# Designing a nanobody against Hfq

The target is the bacterial RNA-binding protein Hfq: MGKAINLQDMFLNQVRKEGIGVTIYLMNSVQLRGLVRGFDAFTVLLDTPGKPTQLVYKHAVASIVPSRPIGGGRGHDEHPEEHQTEE

The starting nanobody, numbered sequentially along its chain, is: QVQLQESGGGLVQPGGSLRLSCAASGSISSFDEVGWYRQAPGKQREQVATINSGGYTYYADSVKGRFTISRDNAKNTVYLQMNSLKPEDTAVYYCNALYRASPRSLGESWGQGTQVTVSS

The two are predicted to dock like this:
């Protein structure tokens, strides 16, 4: 019963912690782009470039797409040390 | 301060094709998202097609199956192939990029726009 709520929180917290930008697709076809600053059971705080922080109600959201994959990309980003990907 | 320059707009008949190009001053492989928006007179600017750093593509419903976004990282160029063009595709098309302005903020850049007119 509560597993769907946990998945939302895990996703939102991961993009917030990692600073991964998101596109939020609203039910009315509006798209919002920015960084997740926080969230609770009903809302998400979103920072959009050049705009004040927005409070987005989760019930208005159709989907959220991260700007970078959470599970890595093509393997070798070409900083051989610690700058971005190497496993 | 990423700079973007569009090209490839013009006048085309219904059913025709155009390919738009967007040349970027920075490495497009490092952008969080890059793509195309359009604005017809008296209307709000709308997202047409975007591609993010992971390769995920988005298309507006009105262009799915007709338009294809792609990128050439070596040339720092993003393309929009527009097929089966309709009069309602008439608009100024803008290139847009979201990039990391700092570890904690995104920046955004727009091109100047290129006119696409679909008319017989």

All structures and binding effects here are computed predictions, not experimental measurements.

## The binder's CDR2 and CDR3 loops

Trial 1 combines S53D in CDR2 with G107Y in CDR3. The starting design, our first incumbent, has no reliable placement on Hfq, so its residues have no assignable contacts. The pair is predicted to weaken binding and is dropped. Placement stays uncertain, and neither swap can be blamed alone.

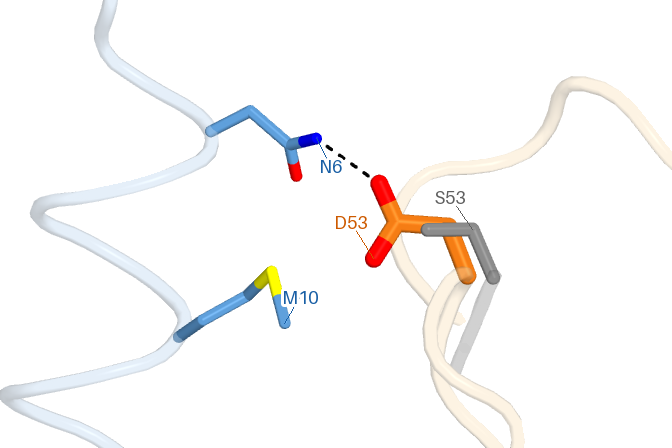
S53D near target N6 and M10, with the old binder overlaid on the new pose, the old side chain gray, the new one orange and target residues blue. Dashes in these pictures mark polar contacts in a single prediction; the description keeps to bonds found in a majority of the models.

Trial 2 puts a hydrophobic side chain in place of a CDR2 amide with N52I. This is also predicted to weaken binding, with no trustworthy structure to say why.

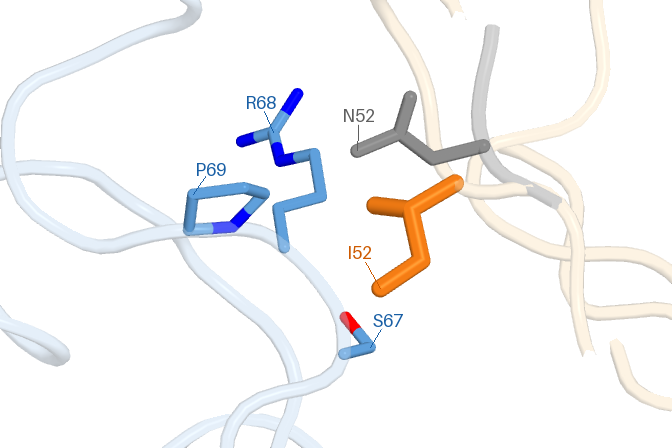
N52I overlaid near target S67, R68 and P69.

Trial 3 makes two CDR3 swaps, L98H and R104Y. Together they are predicted to weaken binding. The complex remains ill defined, leaving the loss unexplained.

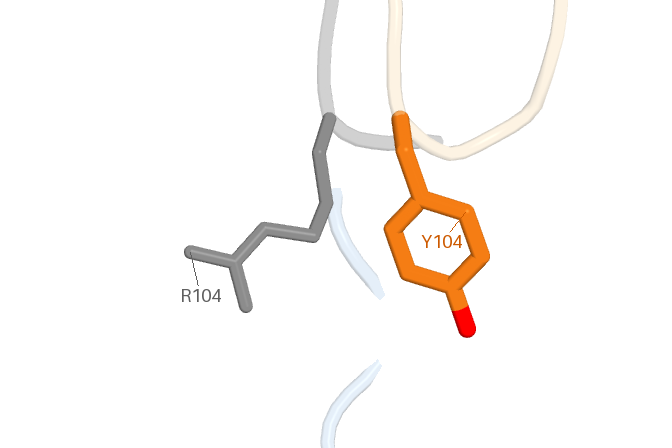
R104Y in overlay, with no target residue close enough to draw.

Trial 4, N52D, keeps the shape of the asparagine but adds a negative charge. Binding is predicted to weaken, again without contacts to interpret.

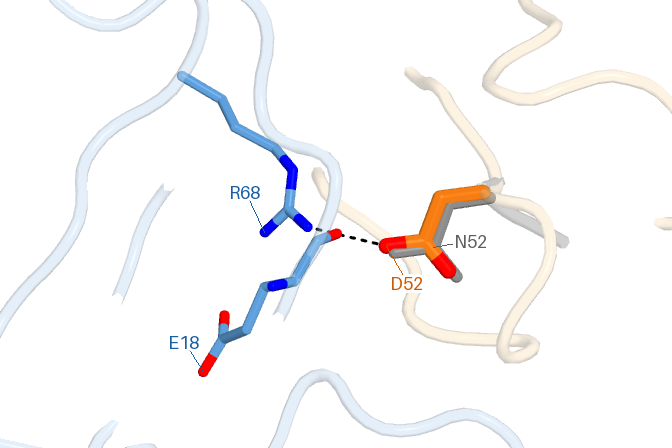
N52D overlaid near target E18 and R68.

Trial 5 makes CDR3 more negative through R100G and S105D. The prediction is weaker binding. Charge or the flexibility of glycine could matter, but an unsettled complex cannot tell us.

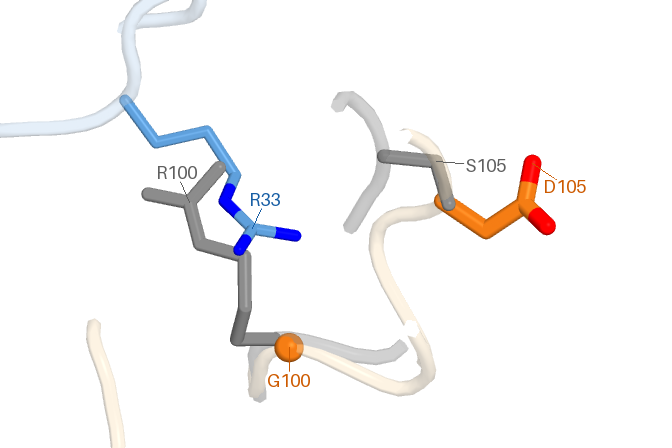
R100G and S105D overlaid near target R33.

Trial 6 trades a CDR2 aromatic ring for a small branched side chain with Y58V. Predicted binding is essentially unchanged. No clear binding mode emerges, and the starting design remains the incumbent.

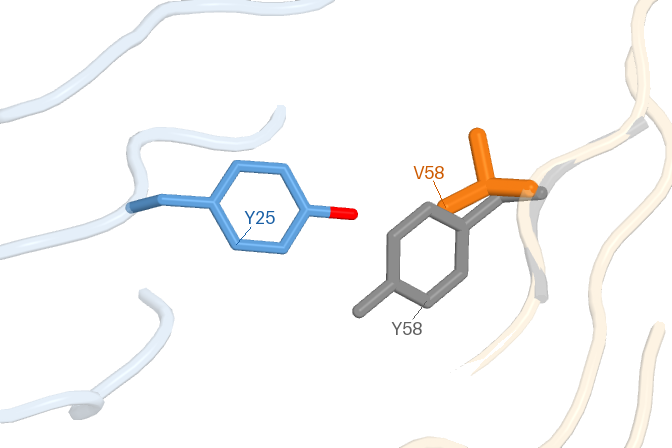
Y58V overlaid near target Y25.

Trial 7 replaces a small polar CDR2 residue with S53L. The swap is predicted to strengthen binding, and this design becomes the incumbent. The nanobody now adopts a well-defined position, in which its L53 rests against target S67 and R68 and forms a backbone-to-backbone hydrogen bond with S67. Serine has the same backbone groups, so leucine probably contributes nonpolar packing that holds the loop where this bond can form. The charged aspartate of trial 1 would be poorly suited to that job.

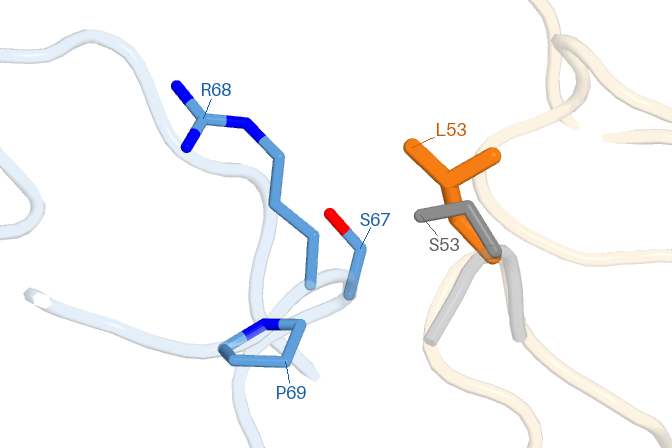
S53L beside target S67, R68 and P69.

## Contacts around target L35, S67, Y25 and G19

Trial 8, L106V, shortens a CDR3 leucine that lies against target G34, L35 and P49. It is predicted to weaken binding sharply. The nanobody loses its defined placement, perhaps because valine, shorter and branched nearer the backbone, cannot reach this patch.

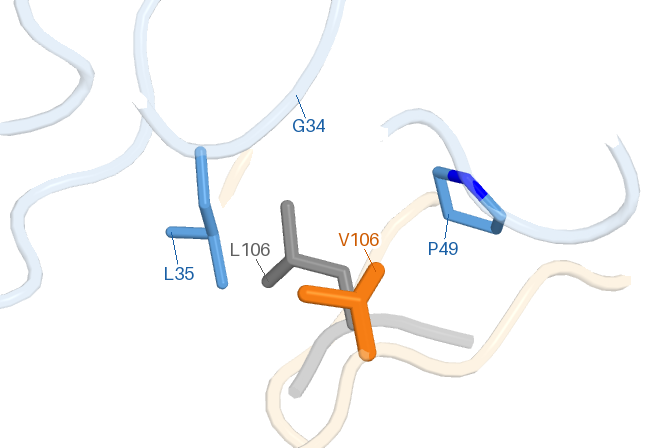
L106V overlaid on the earlier pose, with target G34, L35 and P49.

Trial 9 pairs N52G with Y58I. Binder N52 hydrogen-bonds to the backbone of target P66 and touches S67, while binder Y58 contacts target Y25 and Q31 and hydrogen-bonds to the latter. Binding is predicted to weaken greatly, and no dependable arrangement remains. Removing two CDR2 supports at once is a plausible cause, though this trial cannot apportion the loss.

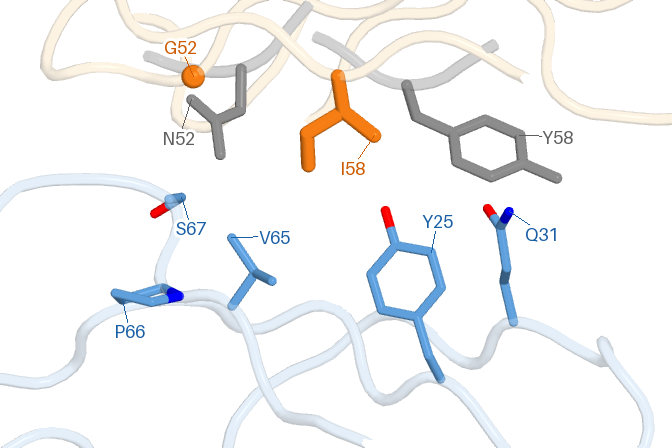
N52G and Y58I with target Y25, Q31, V65, P66 and S67.

Trial 10, R100T, replaces a CDR3 arginine that hydrogen-bonds to the backbone of target G19. Much weaker binding is predicted, and the complex becomes uncertain. Threonine can donate a hydrogen bond, but is probably too short to deliver it here.

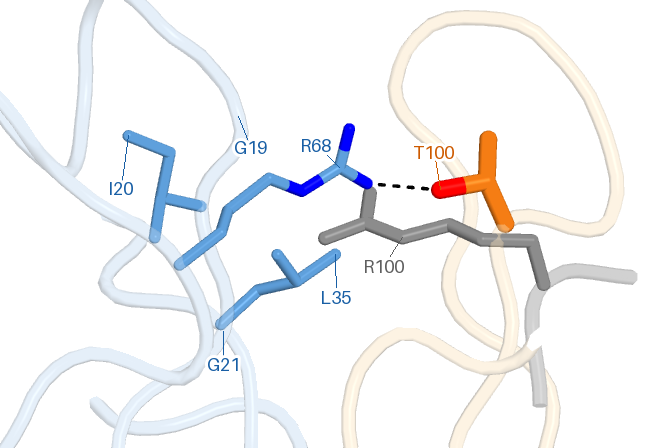
R100T with target G19, I20, G21, L35 and R68.

Trial 11, L53F, enlarges the residue lying against target S67 and R68. The swap is predicted to weaken binding severely, leaving no reliable placement. Hydrophobicity alone seems insufficient: a rigid ring may not fit while the two backbones stay close enough to bond.

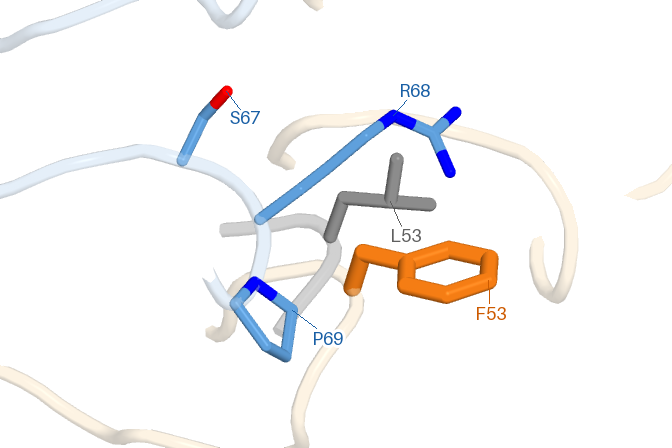
L53F beside target S67, R68 and P69.

Trial 12 changes two CDR2 tyrosines with Y56I and Y58F. The first touches target V65, and the second target Y25 and Q31. The combination is predicted to weaken binding. Binder I56 finds no lasting partner, and F58, lacking the hydroxyl, only grazes target Y25. Either loss of contact could account for the result.

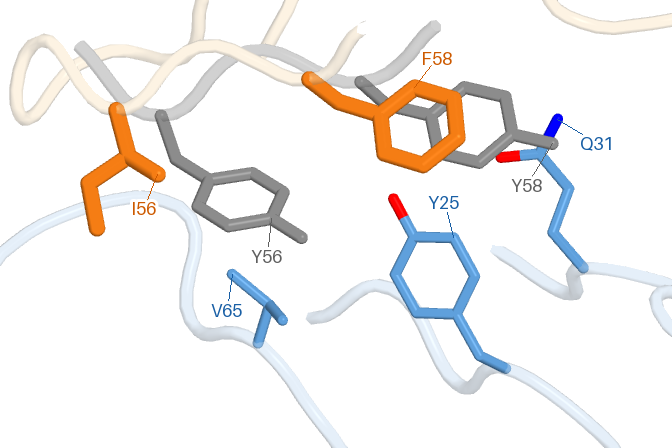
Y56I and Y58F with target Y25, Q31 and V65.

Trial 13, R100E, reverses the charge of the residue bonded to target G19. Binding is predicted to weaken markedly, and the nanobody cannot be placed with confidence. Glutamate cannot donate a hydrogen bond to a backbone carbonyl. Taken with R100T, this suggests that the site favors a long, positively charged donor.

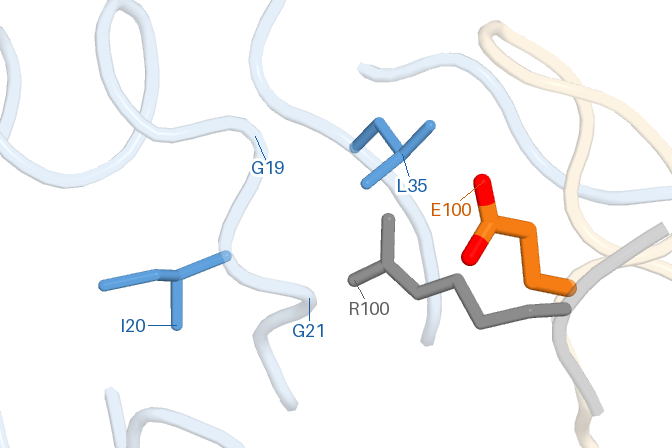
R100E overlaid on the earlier pose, with target G19, I20, G21 and L35.

Trial 14 tests Y58I alone, removing the tyrosine that meets target Y25 and Q31. It is predicted to weaken binding. Isoleucine still touches Y25 but loses Q31, suggesting that tyrosine helps by spanning both. Y58V may have been neutral because that earlier design had no settled interface to lose. The milder loss here than in trial 9 also implies that N52G does harm of its own there.

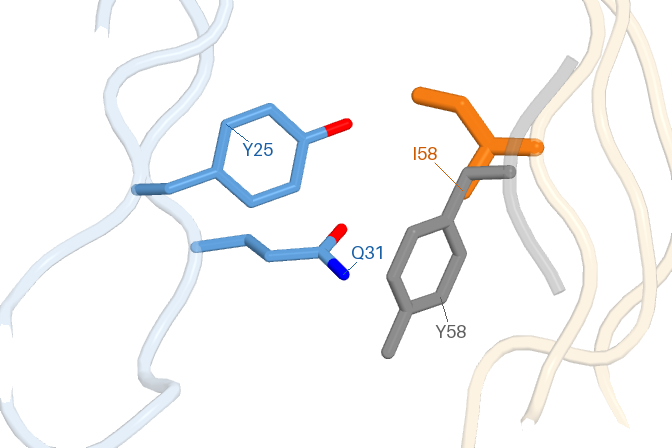
Y58I beside target Y25 and Q31.

## The surface from target P49 and R33 to P66

Trial 15, L106F, puts a ring in place of the leucine touching target G34, L35 and P49. This is predicted to weaken binding substantially, so the incumbent still carries only S53L. The variant has no clear binding mode. Since valine also fares badly, shape and flexibility probably matter more here than nonpolar character.

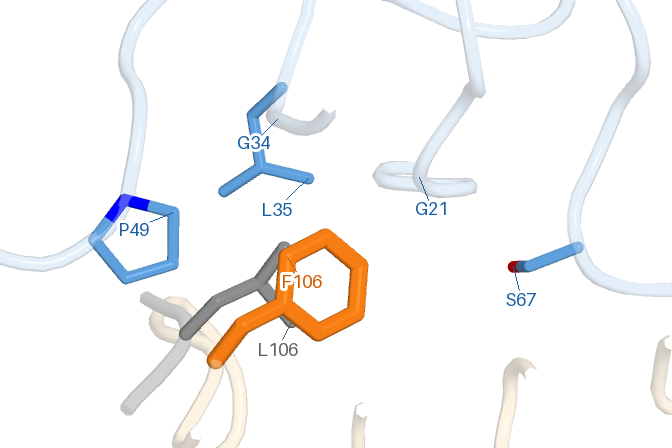
L106F with target G21, G34, L35, P49 and S67.

Trial 16 makes the same chemical change elsewhere in CDR3 with L98F, where leucine contacts target R33 and P49. Binding is predicted to strengthen, and the swap joins S53L in the incumbent. Phenylalanine keeps both partners, and its flat face may suit the arginine and proline better.

Elsewhere, binder E33 gains contact with target R33. Binder Y37 and Y58 lose their hydrogen bonds to target R33 and Q31, respectively, and binder L53 stops packing against target S67. The bond from Y58 therefore appears dispensable in this setting.

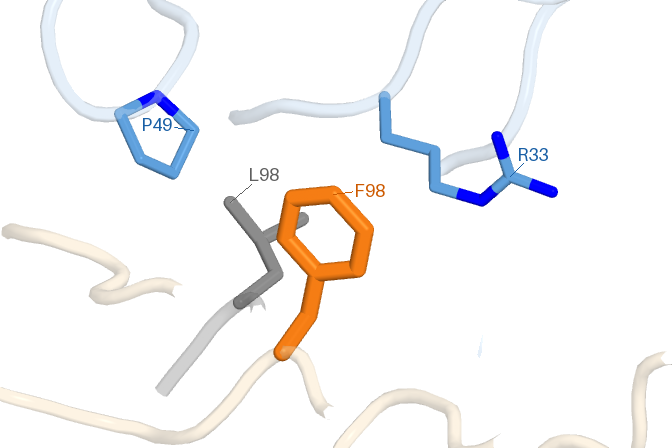
L98F beside target R33 and P49.

Trial 17 combines N96Y and L106R in CDR3. Binder N96 has no persistent target contact, while L106 lies against target G34, L35 and P49. The pair is predicted to strengthen binding greatly, and both swaps enter the incumbent.

The new Y96 reaches target R33. The new R106 keeps contact with target L35 and hydrogen-bonds to the backbone of target G19, while binder R100 loses its own bond there. Arginine offers a flexible nonpolar stem and a hydrogen-bonding tip, which may explain why it is accommodated where valine and phenylalanine are not.

The framework adjusts too. Binder Y37 gains hydrogen bonds to target Q31 and R33, and binder Q47 shifts its hydrogen bond from target Q31 to Y25. In CDR1, E33 gives up its packing against target R33. Either swap, or both, could drive the predicted gain.

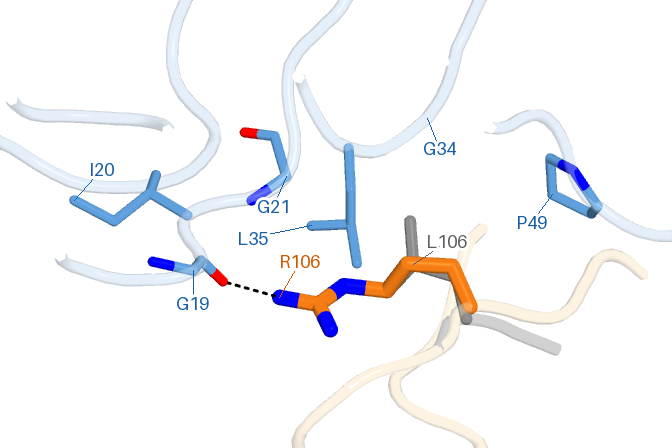
L106R with target G19, I20, G21, G34, L35 and P49.

Trial 18, N52S, shortens the CDR2 residue that bonds to the backbone of target P66 and touches S67. It is predicted to weaken binding sharply and is discarded. Serine still touches target S67, but now bonds to that residue's backbone instead. The two bonds are apparently not interchangeable. Asparagine's particular reach and donor group may be needed, which fits the poor showing of designs with isoleucine, aspartate or glycine here.

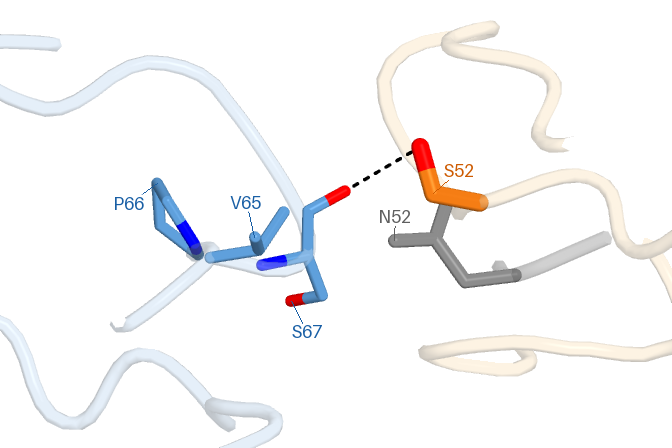
N52S beside target V65, P66 and S67.

Trial 19, Y96P, replaces the tyrosine resting against target R33. Binding is predicted to weaken greatly, and the incumbent stands. The variant has no reliable placement. Proline removes both the aromatic ring and a backbone hydrogen-bond donor, so it may distort the base of CDR3. The loss therefore cannot be read as the value of the tyrosine contact alone.

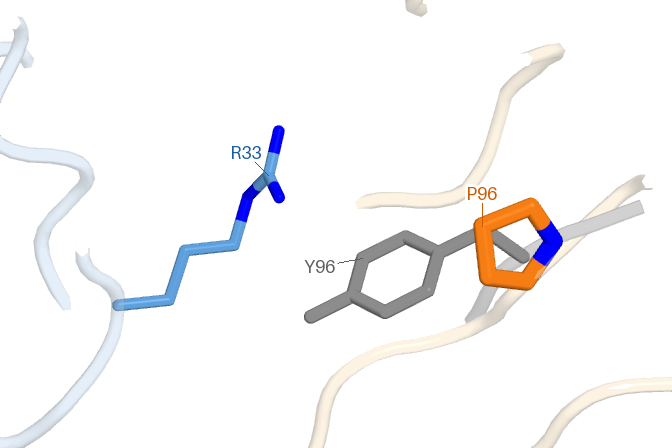
Y96P overlaid on the earlier pose, with target R33.

## The whole interface

The best design carries S53L, N96Y, L98F and L106R, and is predicted to bind far more strongly than the start, through a confidently modelled interface.

Its sequence is: QVQLQESGGGLVQPGGSLRLSCAASGSISSFDEVGWYRQAPGKQREQVATINLGGYTYYADSVKGRFTISRDNAKNTVYLQMNSLKPEDTAVYYCYAFYRASPRSRGESWGQGTQVTVSS

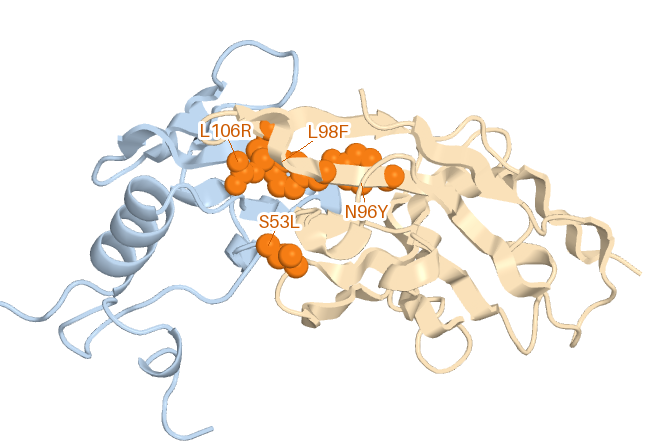
The final complex, with Hfq pale blue, the nanobody pale orange and side chains that differ from the start as orange spheres.

Along target P66 to R68, the predictions favor a closely fitted CDR2. Binder position 52 calls for asparagine and position 53 for leucine, with the backbones of L53 and G54 bonding to target S67. Binder D32 adds a hydrogen bond to the same serine. Nearby, tyrosines at binder positions 56 and 58 cover target V65 and Y25.

Around target R33, the favored design places aromatic rings at binder positions 96 and 98, with F98 also touching target G21, G34 and P49. Polar partners complete this patch: binder E33 forms a salt bridge with target R33 and a hydrogen bond with T23, while framework Y37 bonds to target Q31 and R33, and framework Q47 to target Y25. No swap tests these polar residues.

Near target G19 and L35, the predictions favor a long, flexible hydrogen-bond donor, supplied by binder R106 in a design that also carries Y96. Keeping binder R100 is prudent, although it is tested only before R106 arrives.

On the binder, the predictions argue against replacing N52, putting phenylalanine at 53, trimming the CDR2 tyrosines, using valine or phenylalanine at 106, or introducing proline at 96. They favor matching each side chain's shape and reach to its own patch of Hfq over simply adding hydrophobic bulk.